Designing a minibinder for a Thermococcus NifB/NifX family protein

The target is a NifB/NifX family molybdenum-iron cluster-binding protein from Thermococcus, or possibly one domain of it.

Target sequence: MRIIVSTERGGLDDRVNPAFGRAPTFTLVGVDDGHITKVQVVENPGYNQSRGAGVTAAQFCIDRGVDVVISGHFGPNSAAVLQAAGIKVTSASPTMTVEEAVKAFLRGELTTAVFRSGGGHGRSGGRG

Starting binder sequence: SEDDDDPDMVVTAIMRNPAIPDGRKADAMRQLAERATDPKVRRRYQRIYRKVVREIRRRRRAQ

Structure prediction before any mutation:
């Protein structure tokens, strides 16, 4: 199993970054038989994008063949792209370390992120 | 912020990915349309959704 966690500096002791698309790094965690087997820190290609950070970051995760992405928050566009590709989109508190978040995910203690756009009852003037 | 993705980039990432089945492409467009707050963006995702569903249905009738 391959998990990406959004991070600032990266590594197991770093904290979950509050944002996905513009996190400075991704920490890639390999998991075998419920145990963390390897850790790699890579730059997030979305971080330095002038626009389209969320989609760029999501495409990177797709290209890396990850199964799960963990971050403090996801924008609706990056979440939709990840979910369409069959990647599990998971939120964790930015107070957690990478290791804590991965272990909580493996124990089923994190929920798959469900995203709502703004509330949806007709605003004035909106009907076509 | 992550909300700075332009709809063309979103559509490209989903619709041009050959590993994503058409059923999942349609579901993604439906969910994006439901979440969209800009009516022009919402209608764009709805048009793509309807096109994908029509193509799925056409292929089923031809089988």
């Amino acid at each position: 199993m391959r998990i990406i966690v959004s991070t600032e500096r990266g590594g197991l002791d770093d904290r979950v970054n509050p944002a996905f698309g513009r996190a400075p790094t991704f920490t890639l965690v390999g998991v075998d038989d419920g145990h963390i087997t390897k850790v790699q820190v890579v730059e997030n290609p979305g971080y330095n994008q002038s626009r389209g950070a969320g989609v760029t970051a999501a495409q990177f995760c797709i290209d890396r063949g990850v199964d799960v992405v963990i971050s403090g928050h996801f924008g609706p566009n990056s979440a939709a792209v990840l979910q369409a590709a069959g990647i599990k989109v998971t939120s964790a508190s930015p107070t957690m370390t990478v290791e804590e978040a991965v272990k909580a995910f493996l124990r089923g203690e994190l929920t798959t992120a469900v995203f709502r756009s703004g509330g949806g009852h007709g605003r004035s003037g909106g009907r076509g | 912020s992550e909300d700075d993705d332009d709809p063309d980039m979103v559509v490209t990432a989903i619709m041009r990915n050959p590993a994503i089945p058409d059923g999942r492409k349609a579901d993604a467009m439906r969910q994006l349309a439901e979440r969209a707050t800009d009516p022009k963006v919402r209608r764009r995702y709805q048009r793509i959704y309807r096109k994908v569903v029509r193509e799925i249905r056409r292929r089923r009738r031809a089988q």

All structures and outcomes here are computed, so the comparisons reflect predicted interfaces and not measured affinities.

Variant 1. What does D to Y at position 4 do in the binder's N-terminal loop? Result: the variant scores below the parent sequence. D4 forms a salt bridge with target R22 and rests against target R51. Tyrosine keeps only the R51 contact, and losing a negative charge beside these arginines is the likely cost.

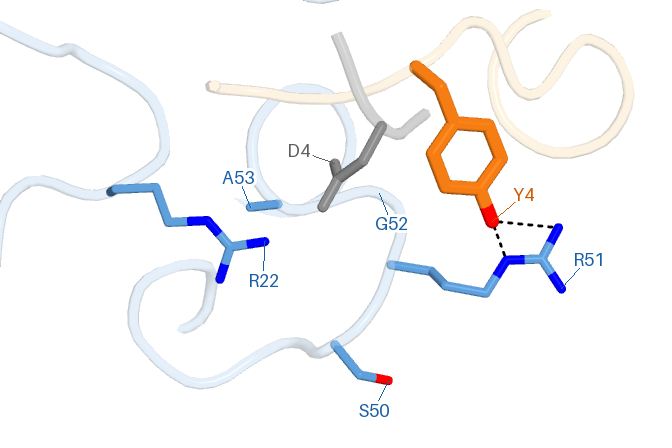
D to Y at position 4 near target R22 and R51, with the old side chain gray, the new one orange and target residues blue. These views use one predicted model apiece and draw its polar contacts as dashes; the text goes by what most predictions agree on, which may be fewer bonds.

Variant 2. How does R to Y at position 24, in the binder's second helix, compare? Result: it scores below the parent sequence. Both residues lie against target A84, but only arginine hydrogen-bonds to its backbone. The rigid ring may suit this spot less well, and a new contact between binder Q31 and target F115 does not compensate.

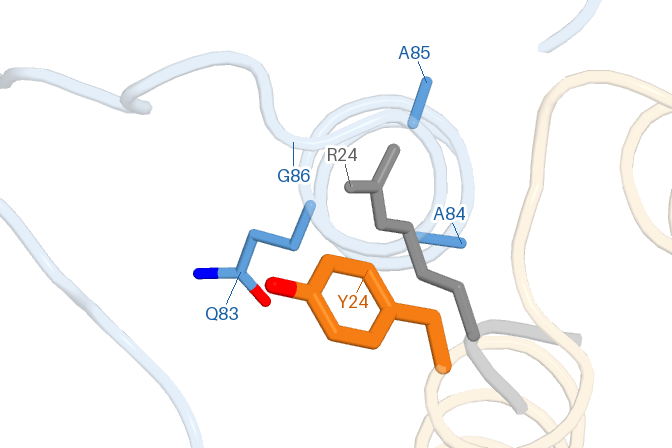
R to Y at position 24, beside target Q83, A84 and A85.

Variant 3. What follows from A to I at position 36, in the loop after the binder's second helix? Result: the score falls below that of the parent sequence. Neither residue makes steady contact with the target, so the interface offers no direct explanation.

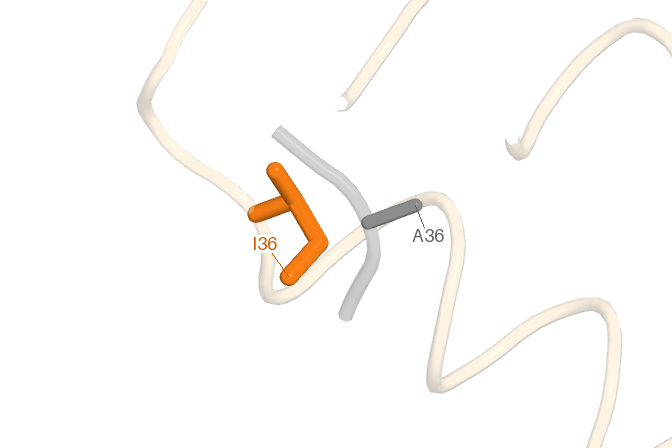
A to I at position 36, with no target residue close enough to draw.

Variant 4. What happens with D to S at position 3, I to V at 14, I to M at 20 and E to Q at 34? Result: this combination scores far below the parent sequence. Binder I14 packs against target V81 and A84, whereas the shorter valine only grazes V81. Binder M20 adds V81 to that position's contacts with target A84 and A85, while positions 3 and 34 lose faint contacts. Thinner hydrophobic packing at 14 may contribute, but no substitution is isolated.

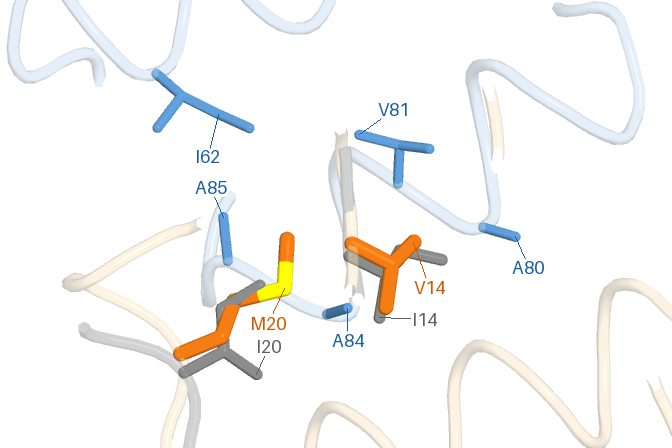
I to M at position 20 and I to V at 14, near target V81, A84 and A85.

Variant 5. How does the binder respond to A to L at position 36? Result: it scores far below the parent sequence. Leucine, like alanine, has no steady target contact. With isoleucine also unfavorable, bulk here may disturb the binder's own shape.

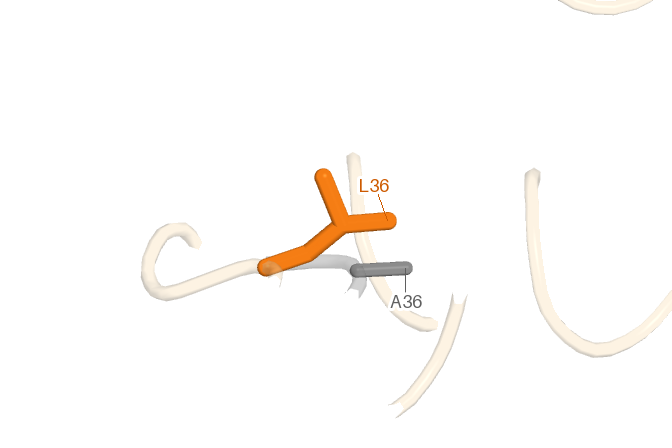
A to L at position 36, with no target residue within drawing range.

Variant 6. What comes of S to D at position 1, E to N at 2, D to N at 4 and N to L at 17, all in binder loops? Result: the variant lands far below the parent sequence. Binder E2 hydrogen-bonds to target S78 and the backbone of F20, G21 and G75, but asparagine merely brushes target R51. The salt bridge from position 4 and a faint contact from position 1 also vanish. Binder L17 reaches target I62, A84 and A85, while binder I20 loses the latter two. Lost polar anchoring plausibly outweighs this exchange.

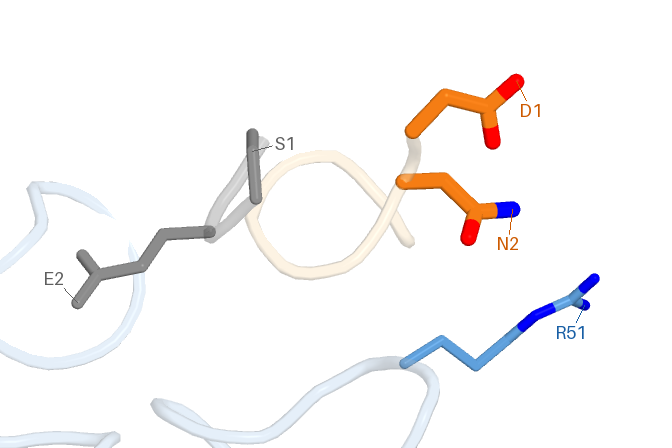
E to N at position 2 and S to D at 1 near target R51, with the old binder laid onto the new pose.

Variant 7. What is the effect of R to D at position 24? Result: the design scores below the parent sequence. Aspartate gives up the backbone hydrogen bond to target A84 and hardly reaches that residue. A short carboxylate, unable to donate a hydrogen bond, is probably a poor partner for the exposed carbonyls at the end of this target helix.

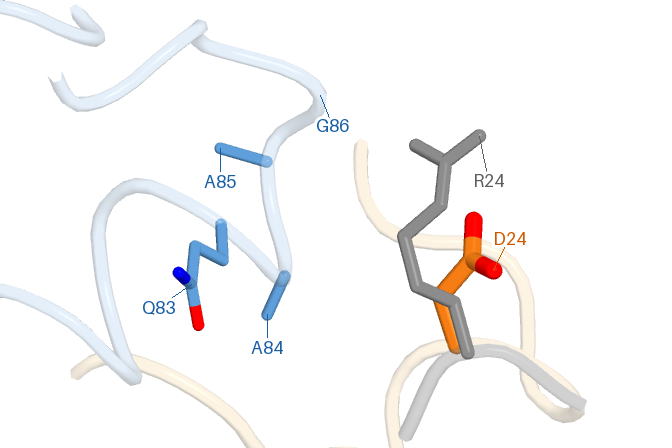
R to D at position 24, beside target Q83, A84 and A85.

Variant 8. What does R to V at position 35 do at the end of the binder's second helix? Result: the variant scores above the parent sequence and takes its place. Arginine lies against target F115, whereas valine meets target S117. A compact, uncharged side chain may fit better along this loop, which carries its own positive charge at target R116. V35 is carried forward.

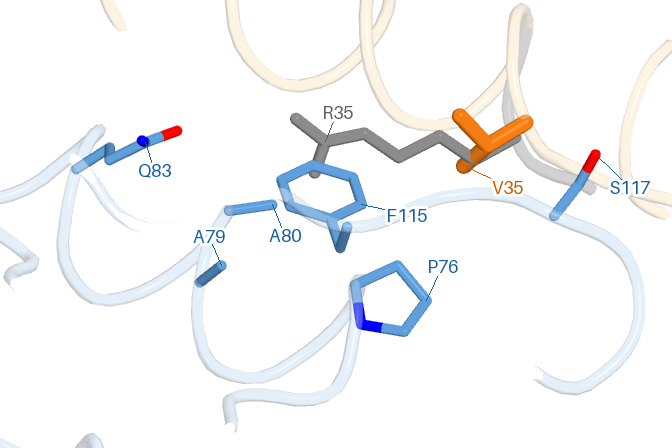
R to V at position 35, near target P76, F115 and S117.

Variant 9. How do E to G at position 2, D to E at 5, A to H at 13 and N to S at 17 fare together? Result: they score far below the parent sequence, and no reliable binding arrangement is predicted. In the parent sequence, binder E2 and D5 hydrogen-bond to the target backbone, A13 sits against target V81, and N17 skims target I62. Glycine removes an anchoring side chain and histidine may crowd V81, but their effects cannot be separated.

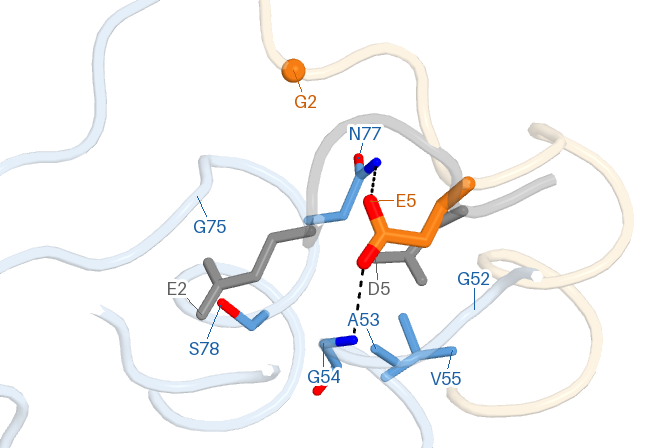
D to E at position 5 and E to G at 2, near target G54, V55, G75 and S78.

Variant 10. What about E to M at position 2, A to E at 13, Q to S at 31 and T to G at 37? Result: the score is far below that of the parent sequence, with the binder's placement uncertain. Binder Q31 and T37 have only marginal contacts to lose. Likelier causes are that methionine cannot reproduce E2's hydrogen bonds and that E13 puts a charge where alanine meets the hydrophobic target V81.

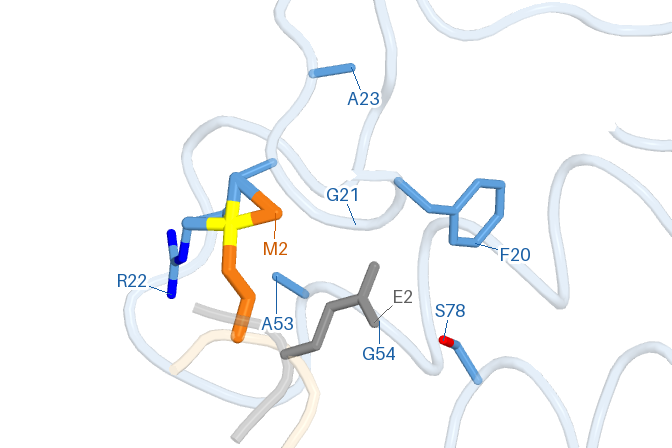
E to M at position 2, near target F20, G21 and S78.

Variant 11. What does A to S at position 13 change in the binder's first helix? Result: it scores below the parent sequence. Serine keeps the contact with target V81 and adds a hydrogen bond to target Q59, while binder L32 gains target N77. These gains do not explain the decline. Perhaps the site prefers a nonpolar group, or the helix benefits from alanine.

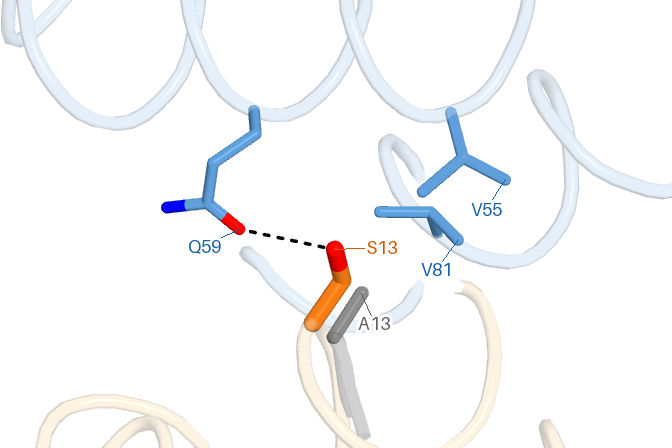
A to S at position 13, near target V55, Q59 and V81.

Variant 12. Where do E to R at position 2, D to E at 4, V to L at 10 and L to D at 32 leave the design? Result: it scores far below the parent sequence and has no dependable modelled pose. Position 2 reverses its charge, and a carboxylate replaces the leucine that covers target A80. Either could be disruptive, as could enlarging binder V10 against target N77. Binder D4 is only loosely engaged in this parent sequence.

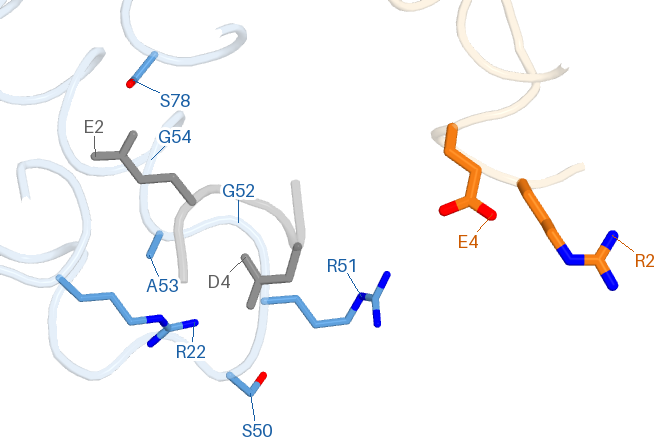
E to R at position 2 and D to E at 4 near target R22, R51 and S78, with the variant laid onto the earlier pose.

Variant 13. What happens with R to A at position 57, in the binder's third helix? Result: the variant scores about level with the parent sequence, which is retained. Neither side chain steadily touches the target. Contacts appear elsewhere, including hydrogen bonds from binder D5 to target N77 and binder R24 to target A84, without a clear benefit.

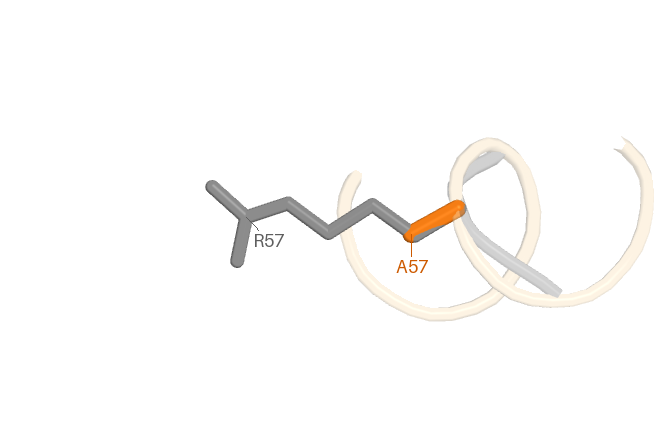
R to A at position 57, with the old binder laid onto the new pose and no target residue close enough to draw.

Variant 14. How do E to P at position 2, D to A at 5, M to L at 9 and A to D at 28 play out? Result: the set scores far below the parent sequence, and the prediction cannot place the binder with confidence. Removing the carboxylates at 2 and 5 probably weakens the loop's hold on the target backbone. Changes to binder M9, against target G52, and A28, near target A80 and A84, could also contribute.

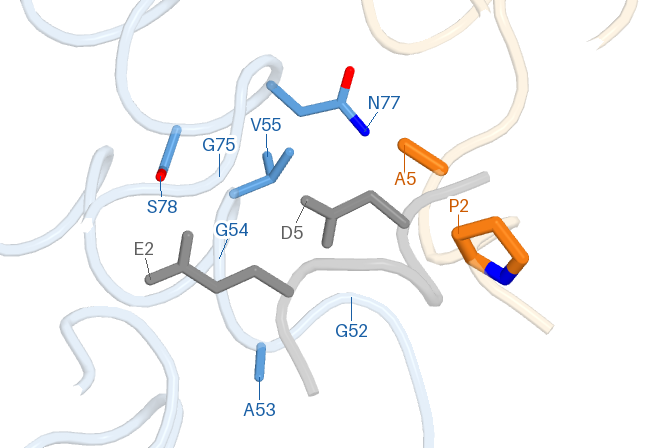
E to P at position 2 and D to A at 5 near target G54, V55 and G75, with the variant laid onto the earlier pose.

Variant 15. What follows from D to S at position 5, V to A at 10, R to N at 24 and A to F at 28? Result: this variant scores far below the parent sequence. The binder shifts, and S5 loses the backbone hydrogen bonds to target G54 and V55. Binder A10 still meets target N77, N24 hydrogen-bonds to target A84, and F28 settles on target A80. Meanwhile, binder L32 leaves A80 and binder A13 leaves target V81. A weaker anchor and an intruding ring could both be responsible.

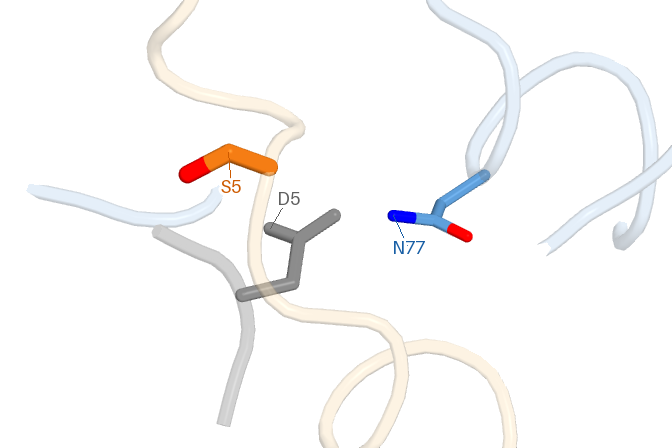
D to S at position 5 near target N77, with the old binder laid onto the new pose.

Variant 16. What is the effect of S to D at position 1, I to V at 20, R to K at 24 and L to G at 32? Result: the design falls far below the parent sequence, with no trustworthy pose. Binder I20, R24 and L32 normally cover target A80, A84 and A85, while S1 is peripheral. Shrinking these side chains may leave too little packing, and glycine may also loosen the second helix.

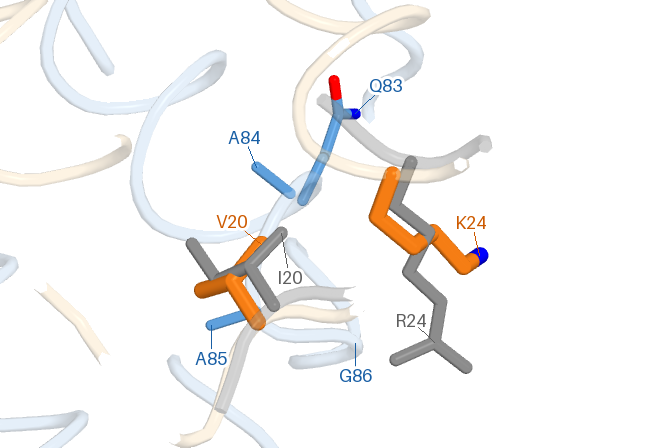
I to V at position 20 and R to K at 24, near target A84 and A85.

Variant 17. What comes of D to E at position 5, D to E at 6, R to N at 24 and M to F at 29? Result: the variant scores above the parent sequence and replaces it, carrying all four substitutions forward. Binder E5 keeps the backbone hydrogen bonds to target G54 and V55 and adds one to target N77. Binder N24 bonds to the backbone of target A84, where this parent's arginine only packs. E6 and F29 make no steady target contact. Elsewhere, binder N17 bonds to target Q59, while A13 loses target V81 and I14 loses target A84. The polar gains may explain the rise, but E5 and N24 each also occur in a low-scoring combination, and neither is tested alone.

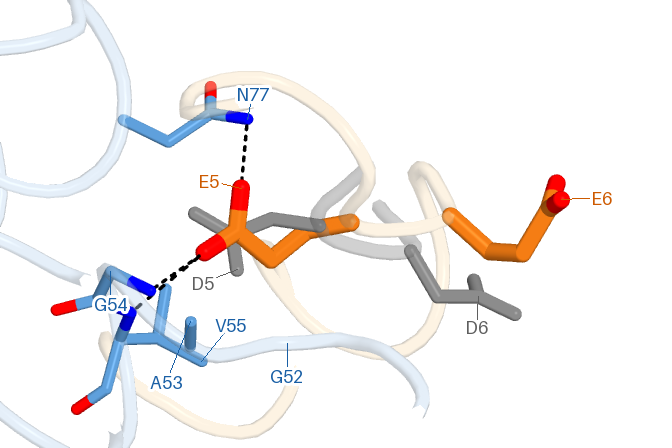
D to E at positions 5 and 6, near target G54, V55 and N77.

Variant 18. What does V to H at position 53 do in the binder's third helix? Result: the score is essentially unchanged, and the parent sequence stays. Neither residue has steady target contact, consistent with this position lying outside the interface.

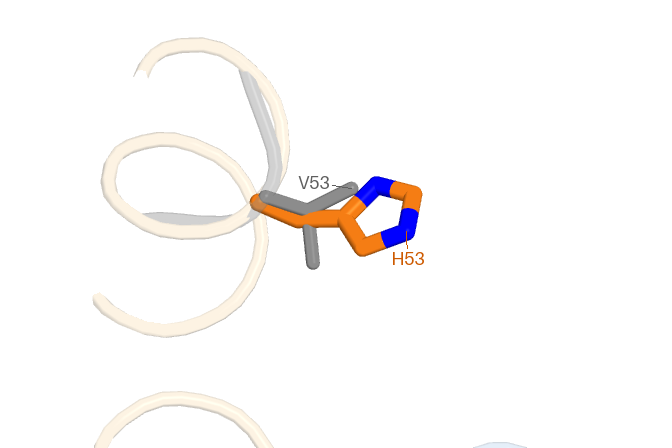
V to H at position 53, with the old binder laid onto the new pose and no target residue close enough to draw.

Variant 19. How do D to E at position 3, D to E at 8, N to R at 24 and V to Q at 35 compare? Result: together they score below the parent sequence. Binder E3 keeps target G75 and P76 and adds hydrogen bonds to target N77 and S78, while E8 stays clear of the target. However, R24 loses the bond to target A84, and Q35 trades target P76 for F115 while retaining R116. Those changes may outweigh the new bonds, though none is isolated.

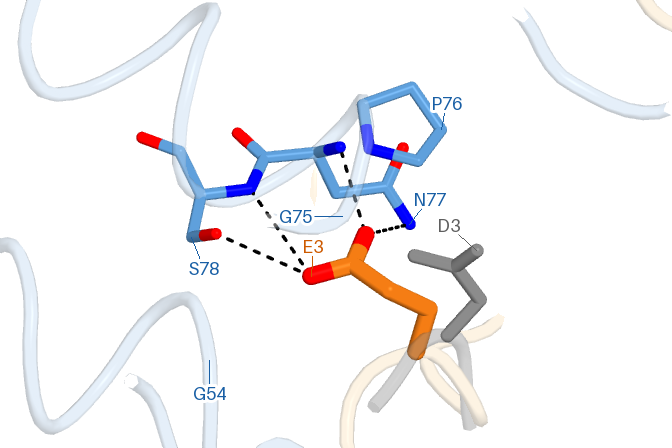
D to E at position 3, near target G75, P76, N77 and S78.

The best design is variant 17, which scores far above the start and has a confidently predicted interface. It carries E5, E6, N24, F29 and V35.

Final binder sequence: SEDDEEPDMVVTAIMRNPAIPDGNKADAFRQLAEVATDPKVRRRYQRIYRKVVREIRRRRRAQ

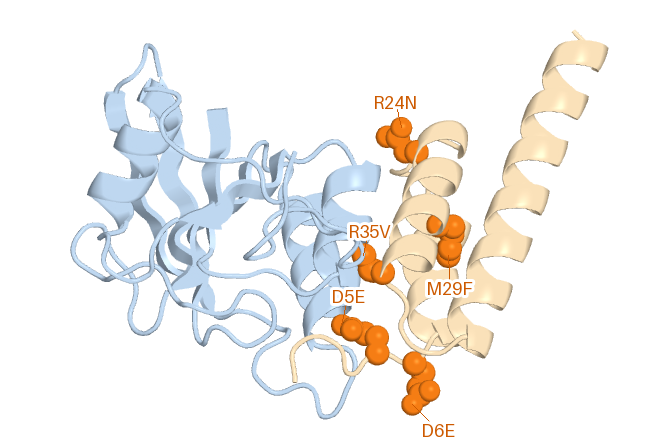
The final complex, with the target pale blue, the binder pale orange and side chains that differ from the start as orange spheres.

Against this target, the predictions favor an acidic N-terminal loop. Binder D4 pairs with target R22, E5 accepts backbone hydrogen bonds from target G54 and V55, and D3 rests on target G75 and P76. E2 also seems worth keeping: although it only packs against target A19 in the final model, every combination replacing it scores far below its parent sequence.

They also favor nonpolar side chains at binder M9, V10, A13, I14, I20 and L32, which cover target G52, N77, V55, V81, A84 with A85, and A80, respectively. Asparagines at binder positions 17 and 24 supply hydrogen bonds to target Q59 and the A84 backbone. A compact valine at 35, finally seated against target P76 and R116, is the only substitution shown to help on its own.

The predictions argue against tyrosine at binder position 4, serine at 13, tyrosine or aspartate at 24, and bulky aliphatic residues at 36. Positions 53 and 57 tolerate the changes tried, and an added hydrogen bond does not by itself ensure stronger predicted binding.